Designing a Nanobody Against a Vibrio Rap1a Immunity Protein Domain

The target is a Rap1a immunity protein domain-containing protein from Vibrio, and the binder is a nanobody, a single antibody domain that reaches its target mainly through three variable loops, CDR1 to CDR3. The site poses a mixed chemical problem. Its helices offer leucine, valine and tyrosine side chains that reward greasy, well-fitted partners, but arginines, acids and polar residues lie among them. A binder must cover the nonpolar ground without burying an unpaired charge or bringing like charges together. Both the structures and the outcomes described here come from a computational model that scores predicted interfaces; nothing has been measured in the laboratory.

Target sequence: MRQVGYVVLLLASLFTTVVYAEKNMSCTDVGITASNMYLAYWKGEQIHHIVEDNLSGKSFRDKEIVHLIGGVLERLDPDIPKSELRAQRNSLKNTLKRYCLNGEFD

Starting nanobody: QVQLVESGGGLVQAGGSLRLSCAASGLDIQFFAVGWFRQAPGKEREFVAAISQRGSTNYADSVKGRFTISRDNSKNTQYLQMNSLKPEDTAVYYCAANLFGIGRGPSGRDYWGQGTQVTVSS

Co-folded model of the target and the binder:
Amino acid sequence: MRQVGYVVLLLASLFTTVVYAEKNMSCTDVGITASNMYLAYWKGEQIHHIVEDNLSGKSFRDKEIVHLIGGVLERLDPDIPKSELRAQRNSLKNTLKRYCLNGEFD
Amino acid sequence: QVQLVESGGGLVQAGGSLRLSCAASGLDIQFFAVGWFRQAPGKEREFVAAISQRGSTNYADSVKGRFTISRDNSKNTQYLQMNSLKPEDTAVYYCAANLFGIGRGPSGRDYWGQGTQVTVSS
């Protein structure tokens, strides 16, 4: 389990209840997530499936980021030459990481 | 360090034309909606034009038919062609970029340039 949560000790005498809040992605992980979603899109996966596959185990903030990345993919020019795909993927990765580093998701 | 730098402003006679440029660095505009706002002295900053990532355009009613927004993603630059200029077009013009889209009002997630003065004399 990669998730970190709050420990709430309710009814500790009979039962231990642990509430965990999902940890936010680092800005490096935001970029990597965008890069991986981009690759899945150009391999032919539907965007709504790509988004759903990336929601599990993420915080509310990071689920919003995943939906935003899905929207960016929907708005890409569909006619980009295959020779430019690697460069666009790297540029998207760096754009989302920089957006994150500038505090734009906080 | 995201920067949007406007250029092409200046003084022009009514009926004349100007072309504004907005060069971006530190972000790749192909992933952003981009647009222009303007602010005349004593007035609120108002929407002028926007162009989506896919090239769909939207204009303020006061500039429709006279202004044309465009983008050249390979140069990381957007443009505003302003024709048939009127004294009421006098303002500081700001370019903007937003990953979510450019709305009719300023947004906290907008990136902004420092502005370029456009003055239209009668």

Residues are numbered sequentially along each chain. In the starting model, binder CDR1 residues F31 and F32 cover target residues L76, Q88, S91, L92, T95 and Y99. Binder CDR2 residues Q53 and R54 meet target R75, and CDR3 residues L99, F100 and Y111 gather around target V72, L68 and Y99. Each step below is compared with the best design so far.

Step 1. The changes are Q53R in CDR2 and F100Y in CDR3, and predicted affinity is far lower, so the starting design stays. Before the changes, binder Q53 packs against target R75, while binder F100 packs against target L68 and Y99. The model finds no reliable placement for the altered binder, so no new contacts can be read. R53 may suffer from like charge near target R75, but the pair of changes leaves each one's share unresolved.

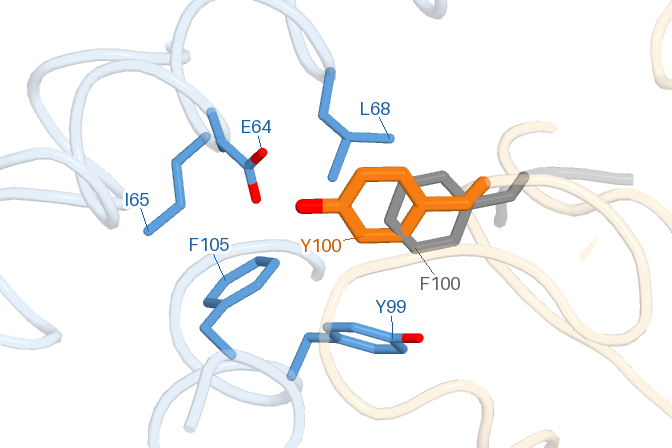
Close-up of F100Y, with the old side chain gray, the new one orange, and target residues including L68 and Y99 in blue. In every panel, a dashed line is a polar contact in that particular model; the discussion ignores those that don't recur across predictions.

Step 2. The change is Q30K in CDR1. It comes out behind in the prediction and is not kept. Binder Q30 both hydrogen-bonds to and packs against target Q88. With lysine the model gives no dependable pose, so the fate of that contact is unknown. A likely reason is that lysine brings a positive charge to a spot where the known contact is with a neutral side chain.

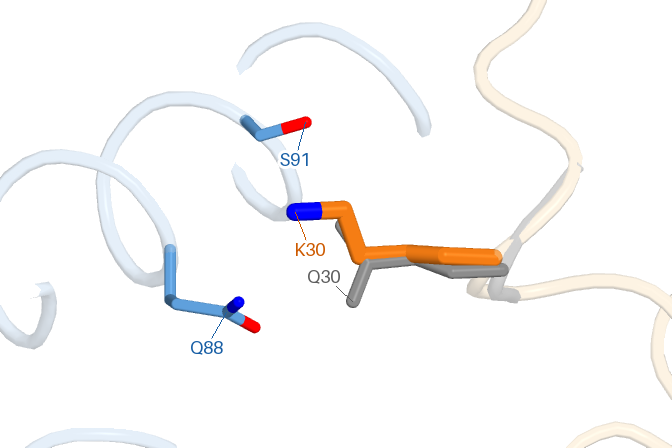
Close-up of Q30K, with target residues Q88 and S91.

Step 3. The change is L99G in CDR3, and the prediction falls far behind the best design so far, which remains the starting one. Binder L99 packs against target V72 and Y99, and its backbone hydrogen-bonds to R75. No trustworthy pose emerges for the glycine version. Glycine has no side chain with which to cover V72 and Y99, which probably accounts for much of the loss.

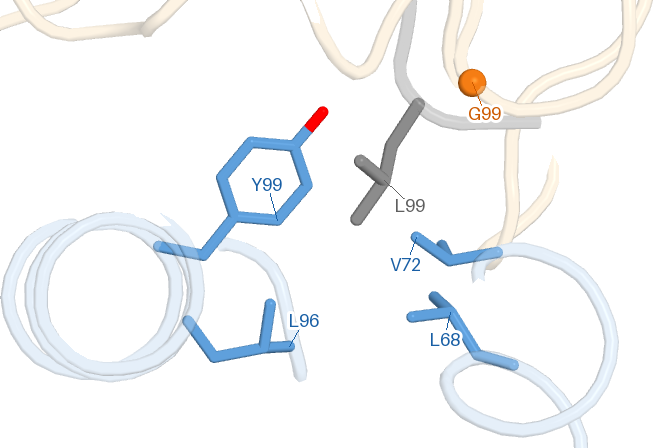
Close-up of L99G, with target residues L68, V72, L96 and Y99.

Step 4. The change is Q53R, this time alone. Predicted affinity is again far lower, and the starting design is retained. Neutral binder Q53 packs against target R75; the arginine replacement yields no settled pose. Repulsion between two positive side chains is a plausible cause. The result shows that Q53R is harmful by itself in the prediction, but it does not reveal what F100Y contributed in step 1.

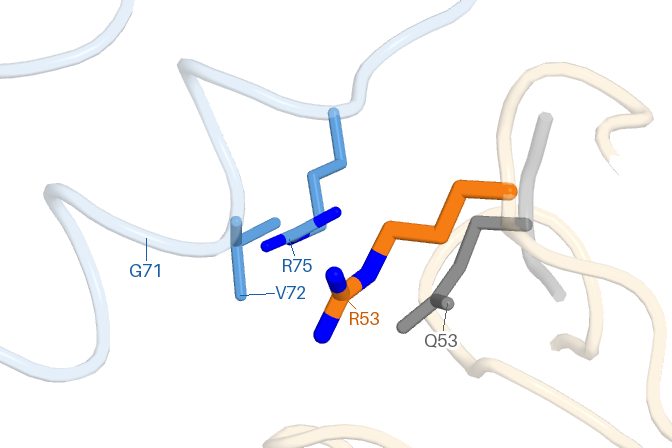
Close-up of Q53R, with target residues G71, V72 and R75.

Step 5. The change is F100L in CDR3, and it comes out far ahead in the prediction, becoming the best design so far. Binder F100 packs against target L68 and Y99. L100 keeps L68, gives up Y99, and adds G71 and R75. Its backbone also hydrogen-bonds to R75, a bond the neighbouring L99 backbone no longer makes. The smaller, nonpolar leucine seems to suit this patch better than the bulky aromatic ring.

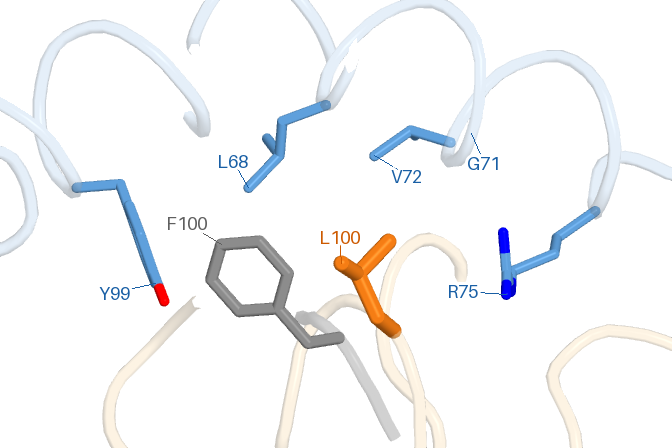
Close-up of F100L, with target residues L68, G71, V72, R75 and Y99.

Step 6. The change is N58D, at the far end of CDR2. Predicted affinity is essentially the same, so the F100L design carries on unaltered. Neither binder N58 nor D58 holds a steady contact with the target, which fits the lack of a clear effect.

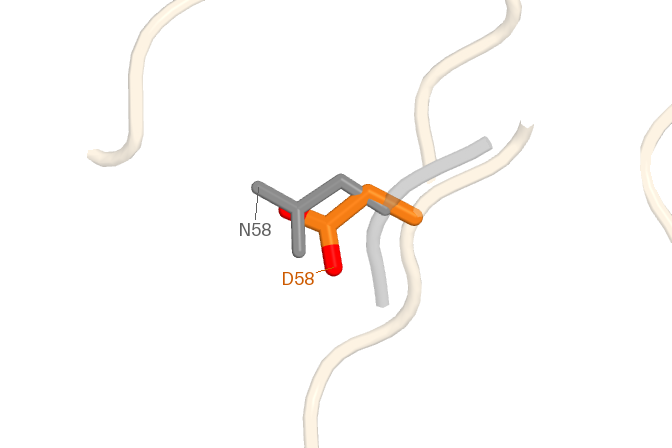
Close-up of N58D, where no target residue is close enough to be drawn.

Step 7. The changes are R54T in CDR2 and G108A in CDR3. Together they lower predicted affinity, and neither is kept. Binder R54 hydrogen-bonds to the backbone of target E74 and L76 and packs against L76 and P78; T54 packs only against R75. G108 has a marginal contact with target Y99, which A108 loses, and binder Y111 no longer hydrogen-bonds to N102. The shorter threonine may simply reach less of the target, though the two changes cannot be separated here.

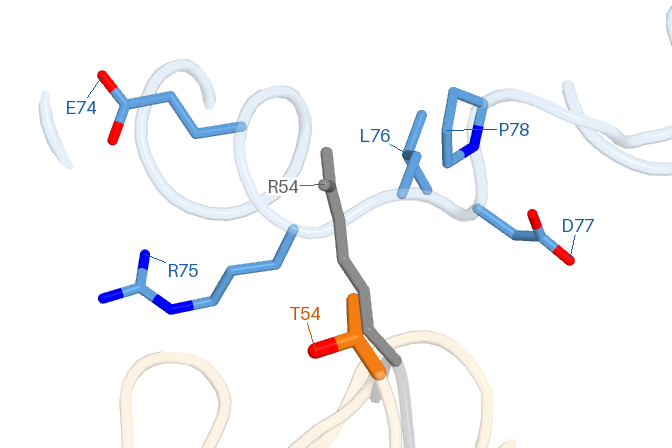
Close-up of R54T, one of the two changes, with target residues E74, R75, L76, D77 and P78.

Step 8. The change is G108E in CDR3. The prediction barely distinguishes it from the best design so far, which therefore stays. Binder G108 makes only a slight contact with target Y99, and E108 makes no steady one. With so little at stake at this position, a neutral result is unsurprising.

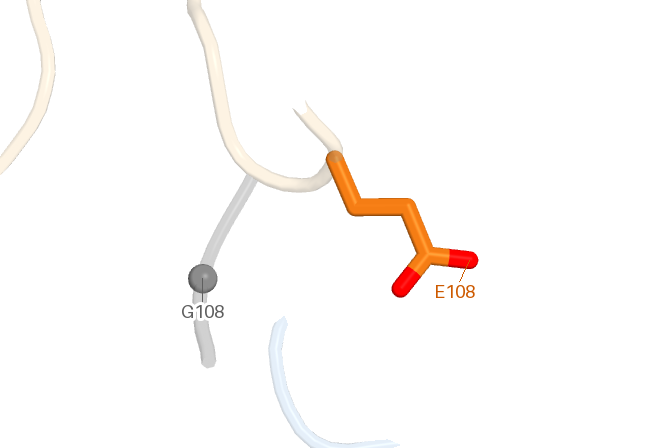
Close-up of G108E, with the old binder laid onto the new pose and no target residue close enough to be drawn.

Step 9. The change is G101S in CDR3. Predicted affinity is higher, and the design with F100L and G101S becomes the new best. Yet neither binder G101 nor S101 steadily touches the target. The one recorded difference lies elsewhere: V2, in the binder's framework, now packs against target N102. The contacts do not explain how the serine would bring this about.

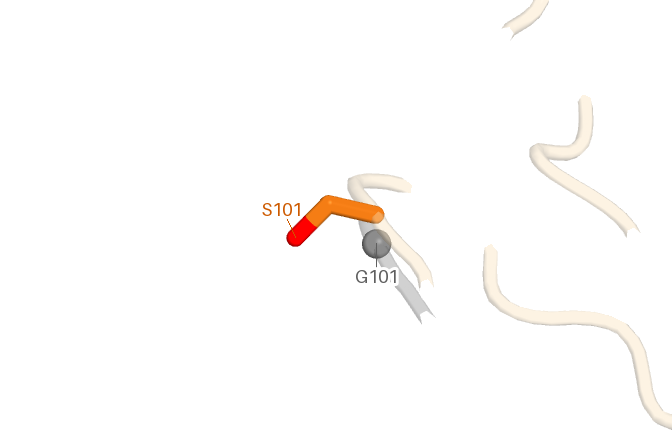
Close-up of G101S, where no target residue is close enough to be drawn.

Step 10. The change is G105E, also in CDR3, and the prediction shows no meaningful difference. The best design so far is left as it was. Binder residue 105 has no steady target contact as glycine or as glutamate, so the added negative charge appears to find neither a partner nor an opponent.

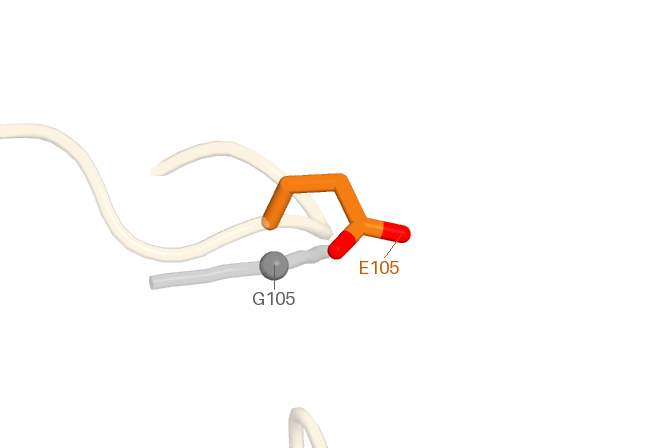
Close-up of G105E, where no target residue is close enough to be drawn.

Step 11. The change is V34L in CDR1. It scores level with the best design so far and is not adopted. Valine and leucine are both nonpolar, and neither steadily touches the target here. Binder V2 does lose its packing against target N102, yet predicted affinity holds, so that contact alone does not seem decisive.

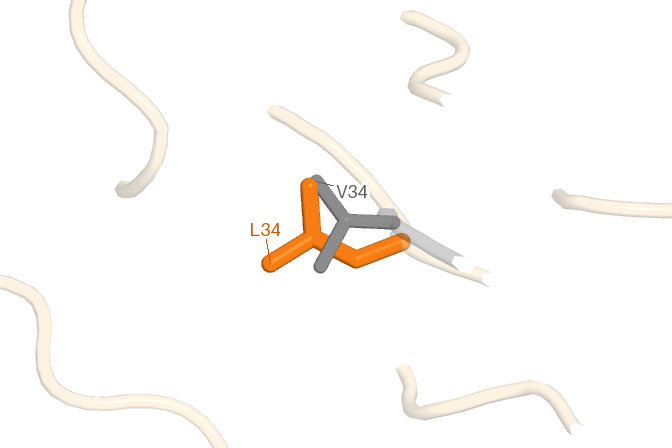
Close-up of V34L, where no target residue is close enough to be drawn.

Step 12. The changes are Q30I in CDR1 and N58D in CDR2. The pair comes out ahead in the prediction, and both are carried forward. Binder Q30 hydrogen-bonds to target Q88; I30 packs against it instead. Residue 58 still has no steady contact. Elsewhere, binder L27 gains packing against target Y99, R54 against R75 and L99 against L96, while R54 loses a hydrogen bond to the backbone of E74 and L99 loses L68. N58D was neutral alone in step 6, on an earlier design, which hints that Q30I matters more without proving it. An uncharged, nonpolar side chain appears well tolerated beside Q88.

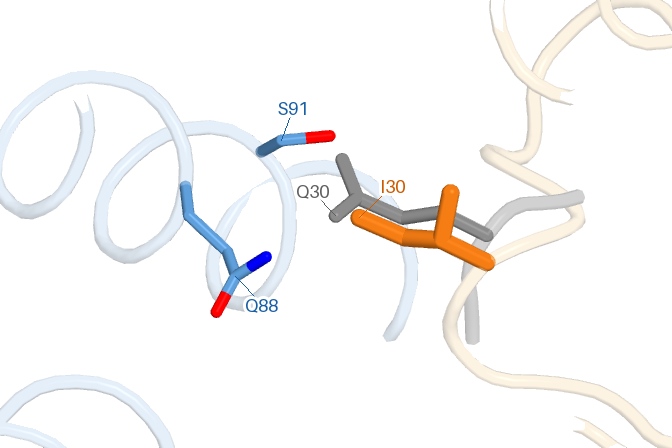
Close-up of Q30I, one of the two changes, with target residues Q88 and S91.

Step 13. The changes are F31Y in CDR1 and R54I in CDR2, and predicted affinity drops sharply; the design from step 12 stays. Y31 keeps most of the packing of F31, including target V72, L76 and L92, and adds hydrogen bonds to the backbone of Q88 and L92. I54 retains only a faint contact with R75 and loses D77. Binder V2, L27 and D28 also lose contacts with N102, Y99 and T95. The loss of a positive side chain near acidic D77 may contribute, but the changes were made together.

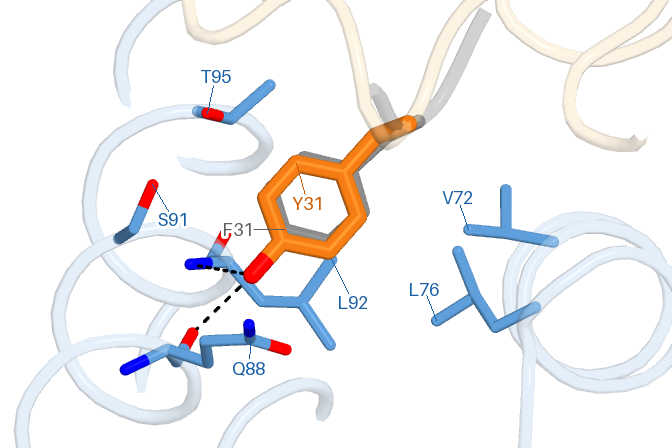
Close-up of F31Y, one of the two changes, with target residues V72, L76, Q88, S91, L92 and T95.

Step 14. The changes are G26K in CDR1 and R54F in CDR2. This pair also falls far behind in the prediction and is dropped. Binder G26 lightly touches target T95 and R98; K26 keeps only a light touch on R98, where like charges may be unfavourable. F54 packs against R75 and L76 but loses D77. Again V2, L27 and D28 lose contacts with N102, Y99 and T95. Which change does more harm is unresolved.

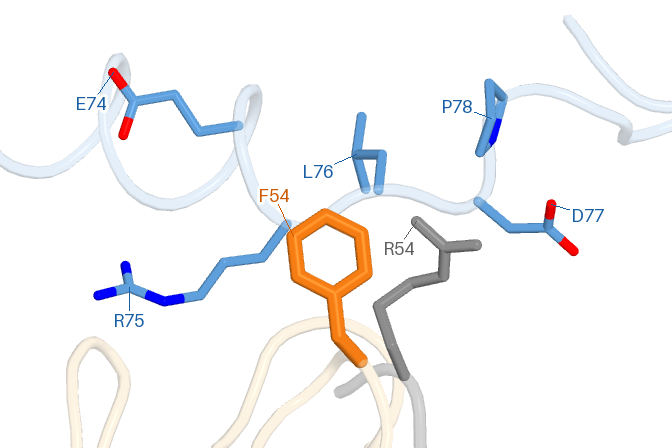
Close-up of R54F, one of the two changes, with target residues E74, R75, L76, D77 and P78.

Step 15. The change is Y111F in CDR3, and predicted affinity stays about where it was, so tyrosine is kept. Both side chains pack against target Y99 and E104. Since phenylalanine lacks only the hydroxyl group, the aromatic ring probably provides most of what this position offers.

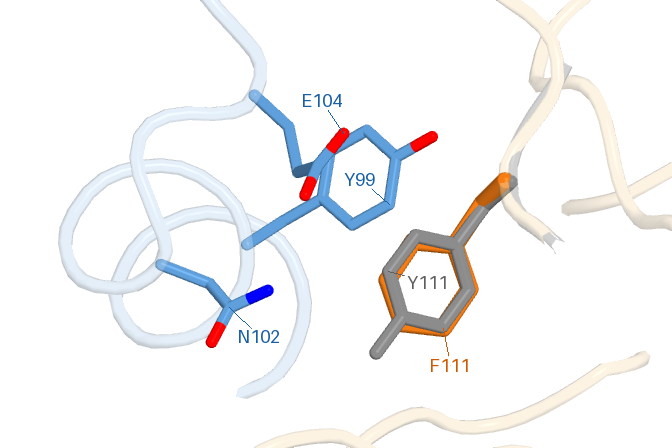
Close-up of Y111F, with target residues Y99, N102 and E104.

Step 16. The change is L27K in CDR1. The prediction puts it far behind, and leucine remains. Binder L27 packs against target Y99, whereas K27 packs against T95. R54 gains a hydrogen bond to the backbone of E74, but V2 loses R98 and N102, and D28 loses its hydrogen bond to S91. A charged side chain is probably a poor substitute for a greasy one beside the Y99 ring.

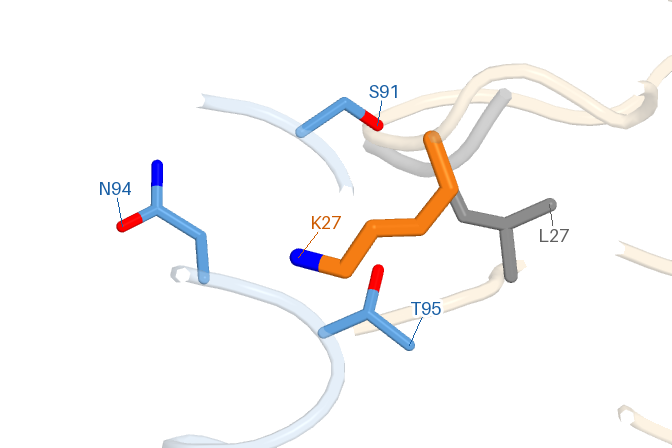
Close-up of L27K, with the old binder laid onto the new pose and target residues S91, N94 and T95.

Step 17. The changes are L27N and F32Q, both in CDR1, and predicted affinity is far lower, so neither is retained. N27 only grazes target T95, R98 and Y99. F32 packs against T95 and Y99, while Q32 offers a hydrogen bond to Y99 instead. L99 gains L68, but V2, D28 and F31 lose contacts with N102, T95 and T95 respectively. Replacing two nonpolar side chains with polar ones likely weakens the cover over Y99, though their shares cannot be told apart.

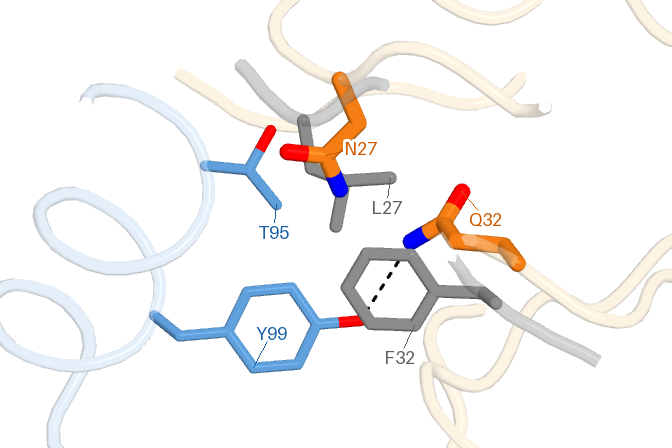
Close-up of L27N and F32Q, with target residues T95 and Y99.

The overall best is the design from step 12, which carries F100L, G101S, Q30I and N58D. Its predicted affinity is far higher than that of the starting nanobody, and its modelled interface is confident. Whether it binds in reality is unknown.

Final nanobody: QVQLVESGGGLVQAGGSLRLSCAASGLDIIFFAVGWFRQAPGKEREFVAAISQRGSTDYADSVKGRFTISRDNSKNTQYLQMNSLKPEDTAVYYCAANLLSIGRGPSGRDYWGQGTQVTVSS

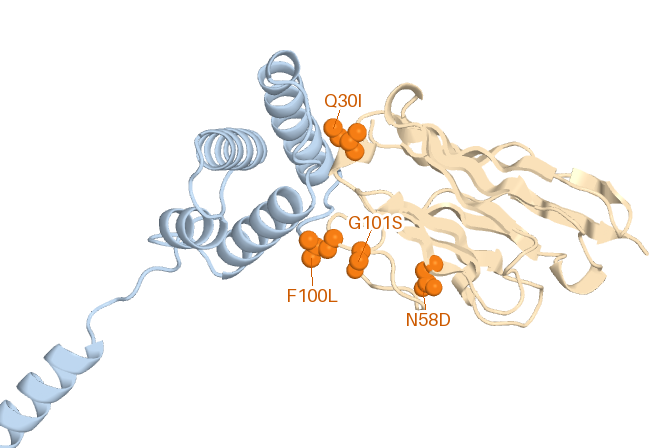
The whole final complex, with the target pale blue, the binder pale orange, and the side chains that differ from the start shown as orange spheres.

What this target wants, as far as the predictions show, is a nonpolar core with restrained charge around it. In CDR3, they favor leucine at 100, against target L68, G71 and R75, and a side chain at 99 that covers V72 and Y99, since glycine there fares badly. Position 111 wants an aromatic ring against Y99, with or without the hydroxyl. In CDR1, leucine at 27 is favored over lysine beside Y99; phenylalanine at 32 looks valuable too, but was tested only alongside a change at 27. Position 30, facing Q88, accepts glutamine and probably gains from isoleucine, while lysine is disfavored.

In CDR2, the predictions favor neutral glutamine over arginine at 53, next to target R75. They also favor keeping arginine at 54, near R75 and D77: threonine, isoleucine and phenylalanine all accompany losses, though always with a second change. Serine at 101 helps for reasons the contacts do not show, and the single changes tried at 34, 58, 105 and 108 matter little. The main things to avoid are added positive charge near R75 or Q88, and polar or charged replacements for the nonpolar side chains that cover Y99.